# Substitutions in a minibinder designed against RsfS

The target was the ribosomal silencing factor RsfS from Pseudomonadota, a bacterial protein that hinders the joining of ribosomal subunits. Its binding site combined a β-sheet face with neighbouring loops and helices, offering both hydrophobic and polar groups.

Target sequence: MTDLEHILSSLDDMKGVDITPLDVSTLTSITDHMVIVTGKNTRHTRSMMLALIDLYPSLTCGKPVIEGDDYNEWILVNFGDVIVHIMLAHVRDYYAIEKLWSKDL

Starting 90-residue minibinder: SKVRINNFTLLKLMIEQLDILIRMIEEAKDEGDDEKVEKLAEKLKEPLRILEKVLNDSDEYSDDEKIAKARAEARKLIKIAKELLKEVEN

Here is the predicted structure of the unmutated complex.
């Protein structure tokens, strides 16, 4: 399984809502894939973050860099080639960041 | 509503995206390609809107120097982008 497939499987096992992978490799130099997922509350967003951190022994990359885990409303888990955005529903709806990379013509 | 994020990587992503679009608009202007300028200016609107939301709604009290520098760079790009959009619409 690819690192992306491991990440998607872990988020699904943790019951992440609306898991959306985006191939951004031609759109930014910073990463190859973004995964956007909704958590039901800040405990759920944090639980998904912790599950992702525990994946690194199964991945080809090392431990991820974590951002936004003080308040858990928008957590960013950066594996390098894959960046995961874990967001509360109202945060995801308000910022709508996935429009930038999922609808480009 | 305010989102309390300590998110340097998000700022870097948004800065890169705006910087690329701004440079493409400036190149199209130098070439006299007015149709391309208008098309790119339209594409610039959504990233500009999102970055502005992130900066205006996020907490200003981050102690992290690299985040503070990234926020300052993002504000500069927002200013440039708004000036470009005014020029295109006039």
């Amino acid at each position: 399984m690819t690192d992306l497939e491991h990440i998607l499987s872990s988020l699904d096992d943790m019951k992440g809502v609306d898991i959306t992978p985006l191939d951004v490799s031609t759109l930014t130099s910073i990463t190859d894939h973004m995964v956007i997922v909704t958590g039901k509350n800040t405990r759920h967003t944090r639980s998904m973050m912790l599950a992702l951190i525990d994946l690194y022994p199964s991945l080809t990359c090392g431990k991820p860099v974590i951002e936004g885990d003080d308040y858990n409303e928008w957590i960013l888990v950066n594996f390098g080639d894959v960046i995961v955005h874990i967001m509360l529903a109202h945060v995801r709806d308000y910022y709508a960041i996935e429009k930038l990379w999922s609808k480009d013509l | 509503s305010k989102v309390r994020i300590n998110n340097f990587t998000l700022l870097k992503l948004m800065i890169e995206q705006l910087d690329i679009l701004i440079r493409m608009i400036e190149e199209a202007k130098d070439e006299g390609d007015d149709e391309k300028v208008e098309k790119l200016a339209e594409k610039l609107k959504e990233p500009l809107r999102i970055l502005e939301k992130v900066l205006n709604d996020s907490d200003e009290y981050s102690d992290d120097e690299k985040i503070a520098k990234a926020r300052a760079e993002a504000r500069k790009l927002i200013k440039i982008a708004k000036e470009l959009l005014k020029e295109v619409e006039n």

The binder met this site with its N-terminal loop and its first two helices. All structures and outcomes described here were computed, not measured. Each mutant was made from the best design so far and compared with it, and all substitutions were in the binder.

## Val3Ser/Ile50Val

Val3Ser/Ile50Val shifted predicted binding favorably and was carried forward. Loop residue Val3 had rested against target Trp74, Val91 and Tyr95, whereas serine only grazed Tyr71. In helix 2, the shorter Val50 kept contact with target Leu100 but lost Ile97. Binder Arg4 also left target Tyr71. These losses did not explain the gain.

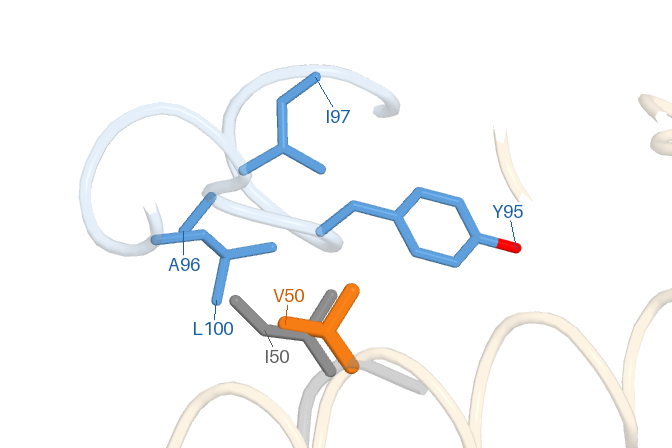
Ile50Val beside target Tyr95, Ile97 and Leu100, with the old side chain gray, the new one orange and target residues blue. These views use one predicted model apiece and draw its polar contacts as dashes; a bond that most other predictions lack is treated as absent in the text.

## Arg4Asp/Lys43Asp

Arg4Asp/Lys43Asp was evaluated as roughly neutral for predicted binding and was not kept. Loop residue Arg4 lost a salt bridge to target Glu73. In helix 2, Lys43 had hydrogen-bonded to the backbone of target Asp104 and lain against Leu105, while aspartate only brushed Leu105. Neither positive charge appeared essential.

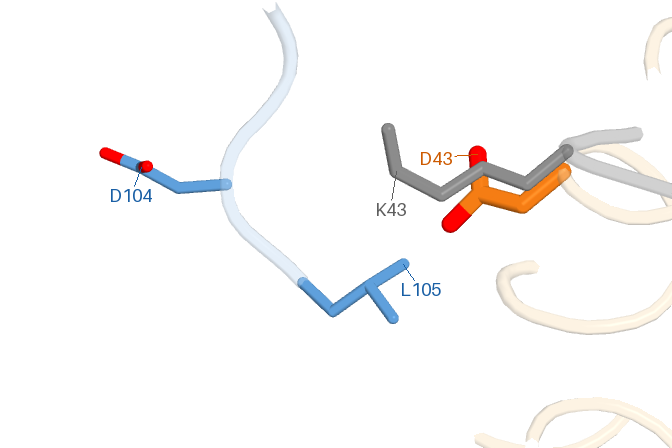
Lys43Asp beside target Asp104 and Leu105.

## Leu10Lys/Glu16Pro

With Leu10Lys/Glu16Pro, predicted binding deteriorated sharply, and no reliable complex emerged. Both positions lay in helix 1. Leu10 had contacted target Trp74, while Glu16 had hydrogen-bonded to Thr28 and Ser29 and leaned on Ile30. Proline cannot make those side-chain bonds and tends to disrupt helices, although burying a lysine could also have been costly.

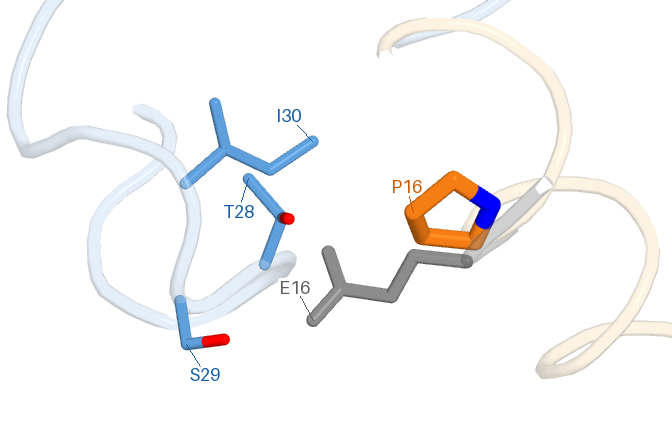
Glu16Pro beside target Thr28, Ser29 and Ile30.

## Asn7Gln/Glu16Pro

With Asn7Gln/Glu16Pro in place, the binder was predicted to fall far short of the best design so far, and its placement was uncertain. Loop residue Asn7 had touched target Leu76. Because glutamine is a conservative replacement, suspicion fell mainly on the proline and the loss of Glu16's hydrogen bonds.

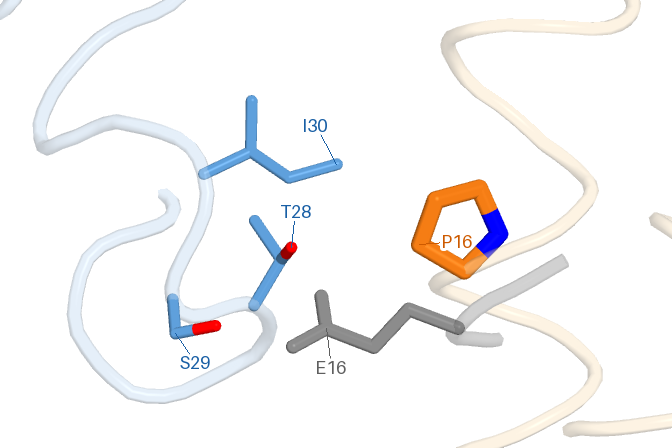
Glu16Pro with target loop residues Thr28, Ser29 and Ile30.

## Glu16Tyr/Lys43Asn

Glu16Tyr/Lys43Asn gave a large loss in predicted affinity, with no dependable binding mode. Position 43 had already accepted aspartate, making position 16 the likelier cause. Tyrosine fits a helix better than proline, so the result suggested that the target's Thr28–Ser29 loop favored glutamate's carboxylate as well as an intact helix.

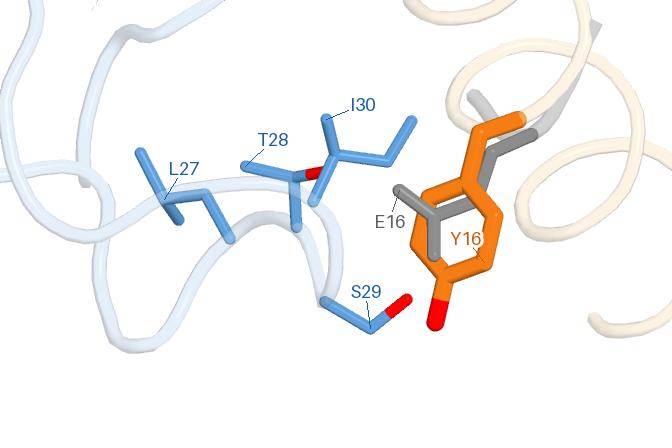
Glu16Tyr, laid onto the earlier design's pose, beside target Leu27, Thr28, Ser29 and Ile30.

## Glu42Asp/Arg49Glu

Glu42Asp/Arg49Glu moved predicted binding in a favorable direction and was carried forward. Both positions lay in helix 2. Residue 42 had no persistent target contact before or after, and Glu49 gave up the hydrogen bond from Arg49 to the backbone of target Tyr95. The contacts offered no explanation for the improvement.

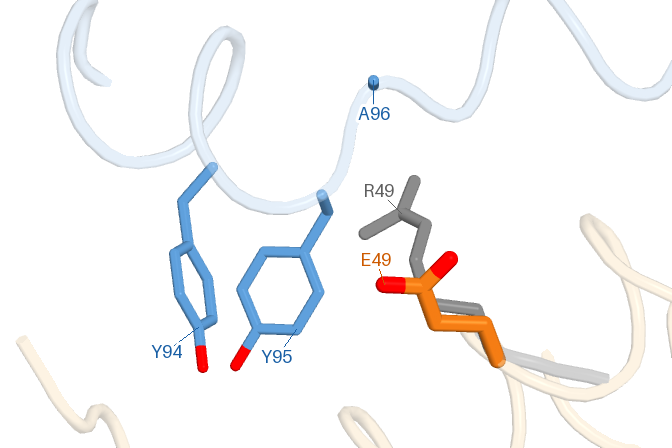
Arg49Glu beside target Tyr94, Tyr95 and Ala96.

## Arg4Leu/Thr9Arg

Arg4Leu/Thr9Arg was judged strongly unfavorable for predicted binding, and the binder could not be placed reliably. Arg4 had no lasting target contact in the best design so far. Thr9, early in helix 1, had hydrogen-bonded to target Glu67 through both backbone and side chain while resting on Leu76. Arginine was probably too long for this position, despite the nearby negative charge.

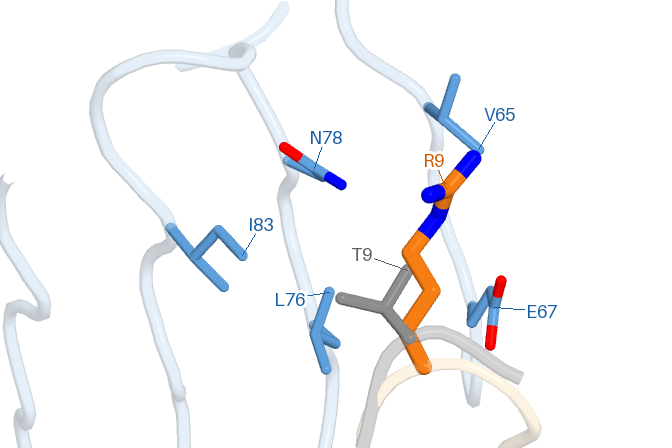
Thr9Arg among target Val65, Glu67, Leu76, Asn78 and Ile83.

## Thr9Arg/Lys43Met

For Thr9Arg/Lys43Met, predicted binding worsened greatly, again without a credible complex. Lys43 had only skimmed target Asp104 and Leu105, leaving little to lose. The shared arginine therefore pointed to a preference for a small polar residue beside target Glu67.

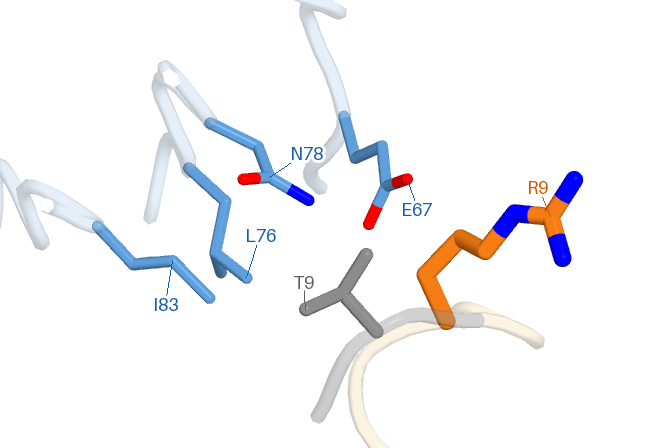
Thr9Arg beside target Glu67, Leu76, Asn78 and Ile83.

## Asn7His/Lys43His

With Asn7His/Lys43His, the binder was predicted to outperform the best design so far, and both substitutions were carried forward. In that design Asn7 had contacted only target Glu67. His7 also reached Gly68, Trp74 and Leu76 and hydrogen-bonded to the Trp74 backbone, plausibly because its ring offers both a flat surface and polar nitrogens.

His43 settled against target Leu105, as did binder Leu21 and Met24, while Glu16 lost some packing with target Ser29. Either histidine, or both, could have produced the gain.

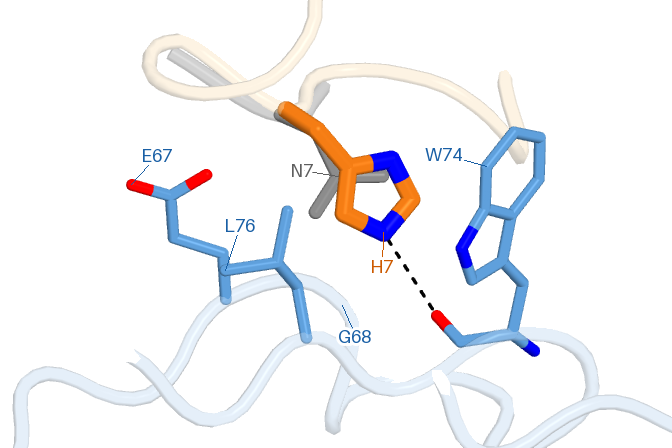
Asn7His beside target Glu67, Gly68, Trp74 and Leu76.

## Ser1Gly/Val54Leu

Ser1Gly/Val54Leu caused a large drop in predicted affinity. Neither residue at position 1 held a steady target contact. In helix 2, Val54 had lain against target Tyr95, and leucine additionally reached Trp74, while binder Leu13 lost target Trp101. The larger side chain may have disturbed neighbouring packing, though the contacts only partly explained so large a decline.

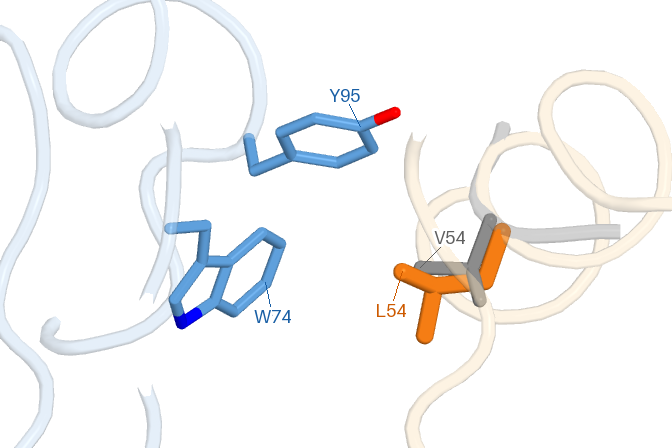
Val54Leu beside target Trp74 and Tyr95.

## Ile5Ser/Pro47Thr

Ile5Ser/Pro47Thr shifted predicted binding very unfavorably. Loop residue Ile5 had packed against target Trp74 and Tyr95, whereas serine only grazed Glu67 and Gly68. In helix 2, Thr47 preserved proline's contact with target Leu100. The binder moved, and His7 lost target Glu67 and Trp74. New contacts from binder Ile20 to target Thr28 and binder Leu40 to target Leu105 did not compensate.

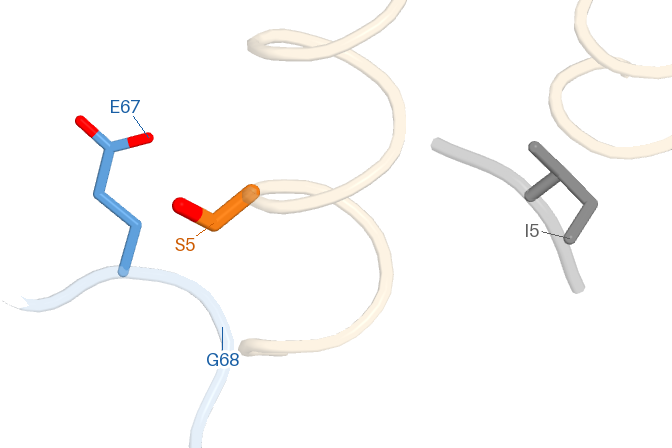
Ile5Ser beside target Glu67 and Gly68, with the old binder laid onto the new pose.

## Ser1Gly/Ile5Ser

Ser1Gly/Ile5Ser was assessed as highly unfavorable for predicted binding. Gly1 gained a backbone hydrogen bond to target Glu73, but Ser5 again left the aromatic residues. The binder shifted and His7 lost the same partners, although binder Asn6 reached target Trp74 and binder Asp57 bonded to target Tyr94. The recurrence suggested that the hydrophobic Ile5 held the loop in place.

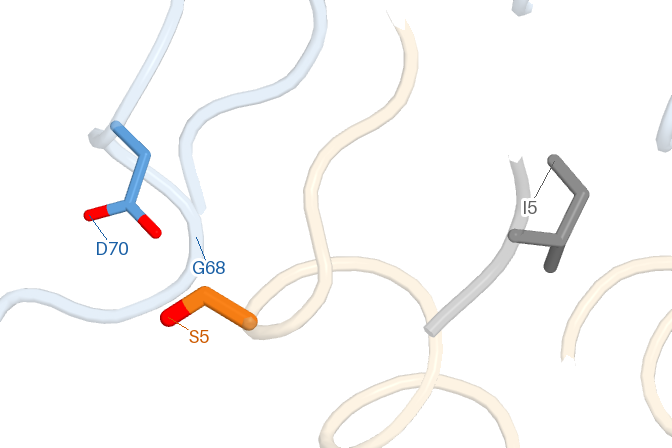
Ile5Ser near target Gly68 and Asp70, with the old binder laid onto the new pose.

## Leu13Asp/Ile20Lys

With Leu13Asp/Ile20Lys, both in helix 1, predicted binding deteriorated. Leu13 had nestled among target Thr28, Ile30, Met34 and Trp101. Aspartate hydrogen-bonded to Thr28 and Trp101 and kept Ile30, but lost Met34. Position 20 remained marginal near target Leu27, and binder Glu16 lost its packing against target Thr28 and Ile30. The new hydrogen bonds probably did not repay the cost of placing a charge in a largely hydrophobic pocket.

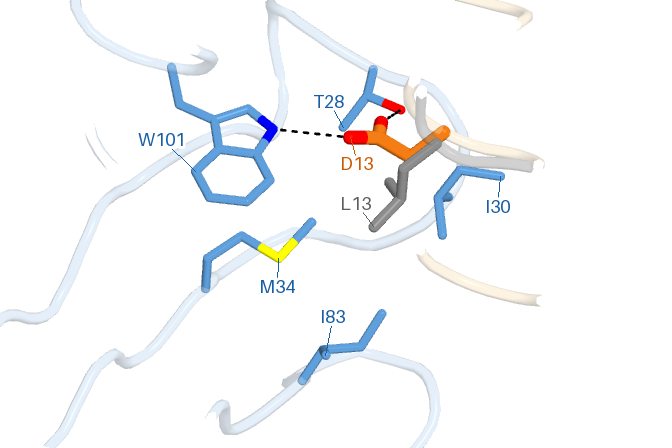
Leu13Asp among target Thr28, Ile30, Met34, Ile83 and Trp101.

## Lys2Ile/Ile20Lys

With Lys2Ile/Ile20Lys in place, the binder was predicted to perform far below the best design so far. Loop residue Lys2 had made no stable target contact, while isoleucine reached target Val91 and Tyr95, and Lys20 met target Thr28. The binder moved, separating Ile5 from target Trp74 and Tyr95, and His7 from target Glu67. Ile2 may have competed with Ile5 for the same surface.

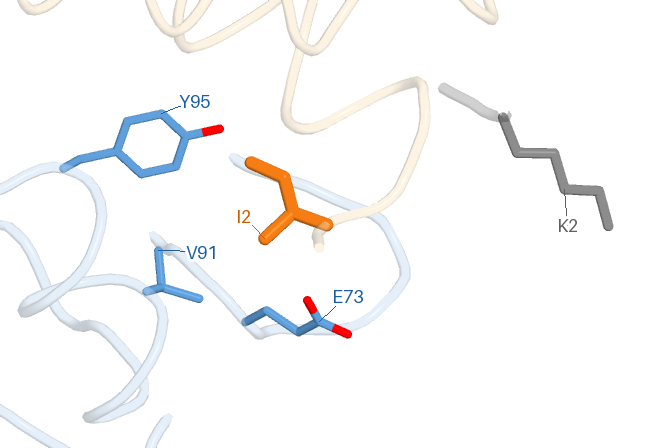
Lys2Ile beside target Glu73, Val91 and Tyr95, with the old binder laid onto the new pose.

## Leu10Lys/Val54Phe

Leu10Lys/Val54Phe produced a large predicted loss of affinity. Lys10 kept target Trp74, hydrogen-bonded to its backbone and reached Leu76. Phe54 added target Trp74 to valine's Tyr95 contact. However, the binder shifted, and Ile5 and His7 lost the same contacts as in the preceding mutant. Added charge or bulk around target Trp74 could have displaced the loop.

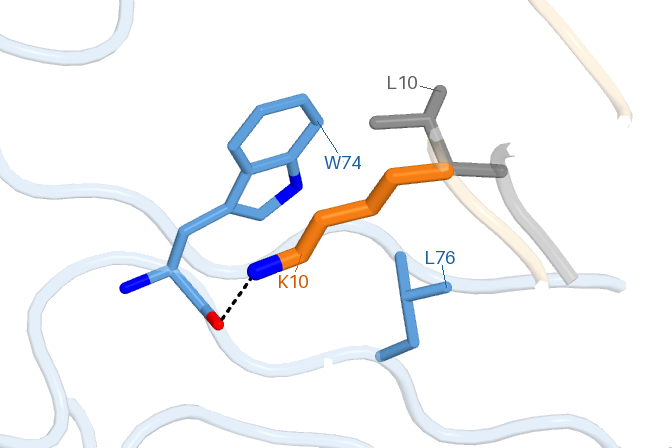
Leu10Lys beside target Trp74 and Leu76.

## Glu16Pro/Glu46Gln

Glu16Pro/Glu46Gln shifted predicted binding strongly for the worse and left no trustworthy complex. Glu46, in helix 2, had touched target Leu100, which the similarly sized glutamine might also do. The proline, which removed the side-chain bonds to target Thr28 and Ser29, was again the likelier cause.

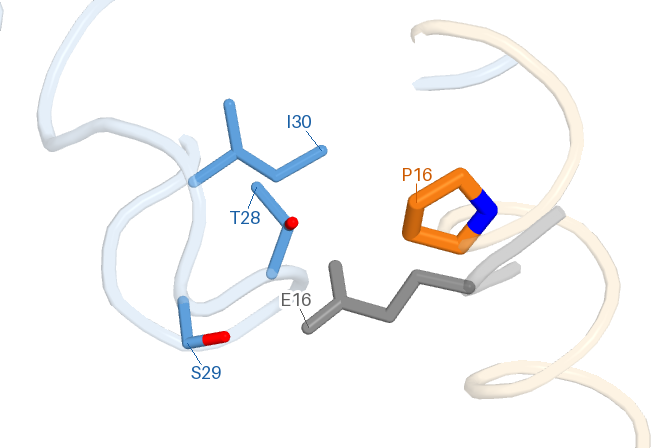
Glu16Pro next to target Thr28, Ser29 and Ile30.

## The best design and the target's preferences

The best design overall was the Asn7His/Lys43His mutant, carrying Val3Ser/Asn7His/Glu42Asp/Lys43His/Arg49Glu/Ile50Val relative to the start. It was predicted to bind far better than the starting design, and its interface was modelled with confidence.

Final sequence: SKSRINHFTLLKLMIEQLDILIRMIEEAKDEGDDEKVEKLADHLKEPLEVLEKVLNDSDEYSDDEKIAKARAEARKLIKIAKELLKEVEN

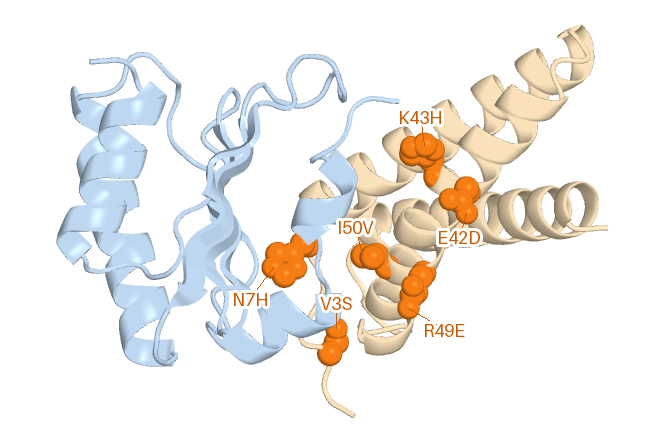
The final complex, with the target pale blue, the binder pale orange and side chains that differ from the start shown as orange spheres.

Because substitutions came in pairs, preferences at single positions remained inferences. The predictions favored two polar anchors on binder helix 1: a small hydroxyl-bearing Thr9 at target Glu67, and the Glu16 carboxylate at target Thr28 and Ser29. They also favored hydrophobic Ile5, Leu10 and compact Val54 around target Trp74 and Tyr95, with His7 alongside and Leu13 against target Ile30, Met34 and Trp101. Binder Met14, Pro47 and Val50 covered target Leu100, while Leu21, Met24 and His43 met target Leu105. Positive charges at binder positions 4, 43 and 49 appeared dispensable.

The predictions disfavored mutants with proline or tyrosine at binder position 16, arginine at 9, serine at 5, charge at 10, 13 or 20, isoleucine at 2, or a larger side chain at 54. Added contacts brought no predicted benefit when they came with displacement of the loop carrying Ile5 and His7.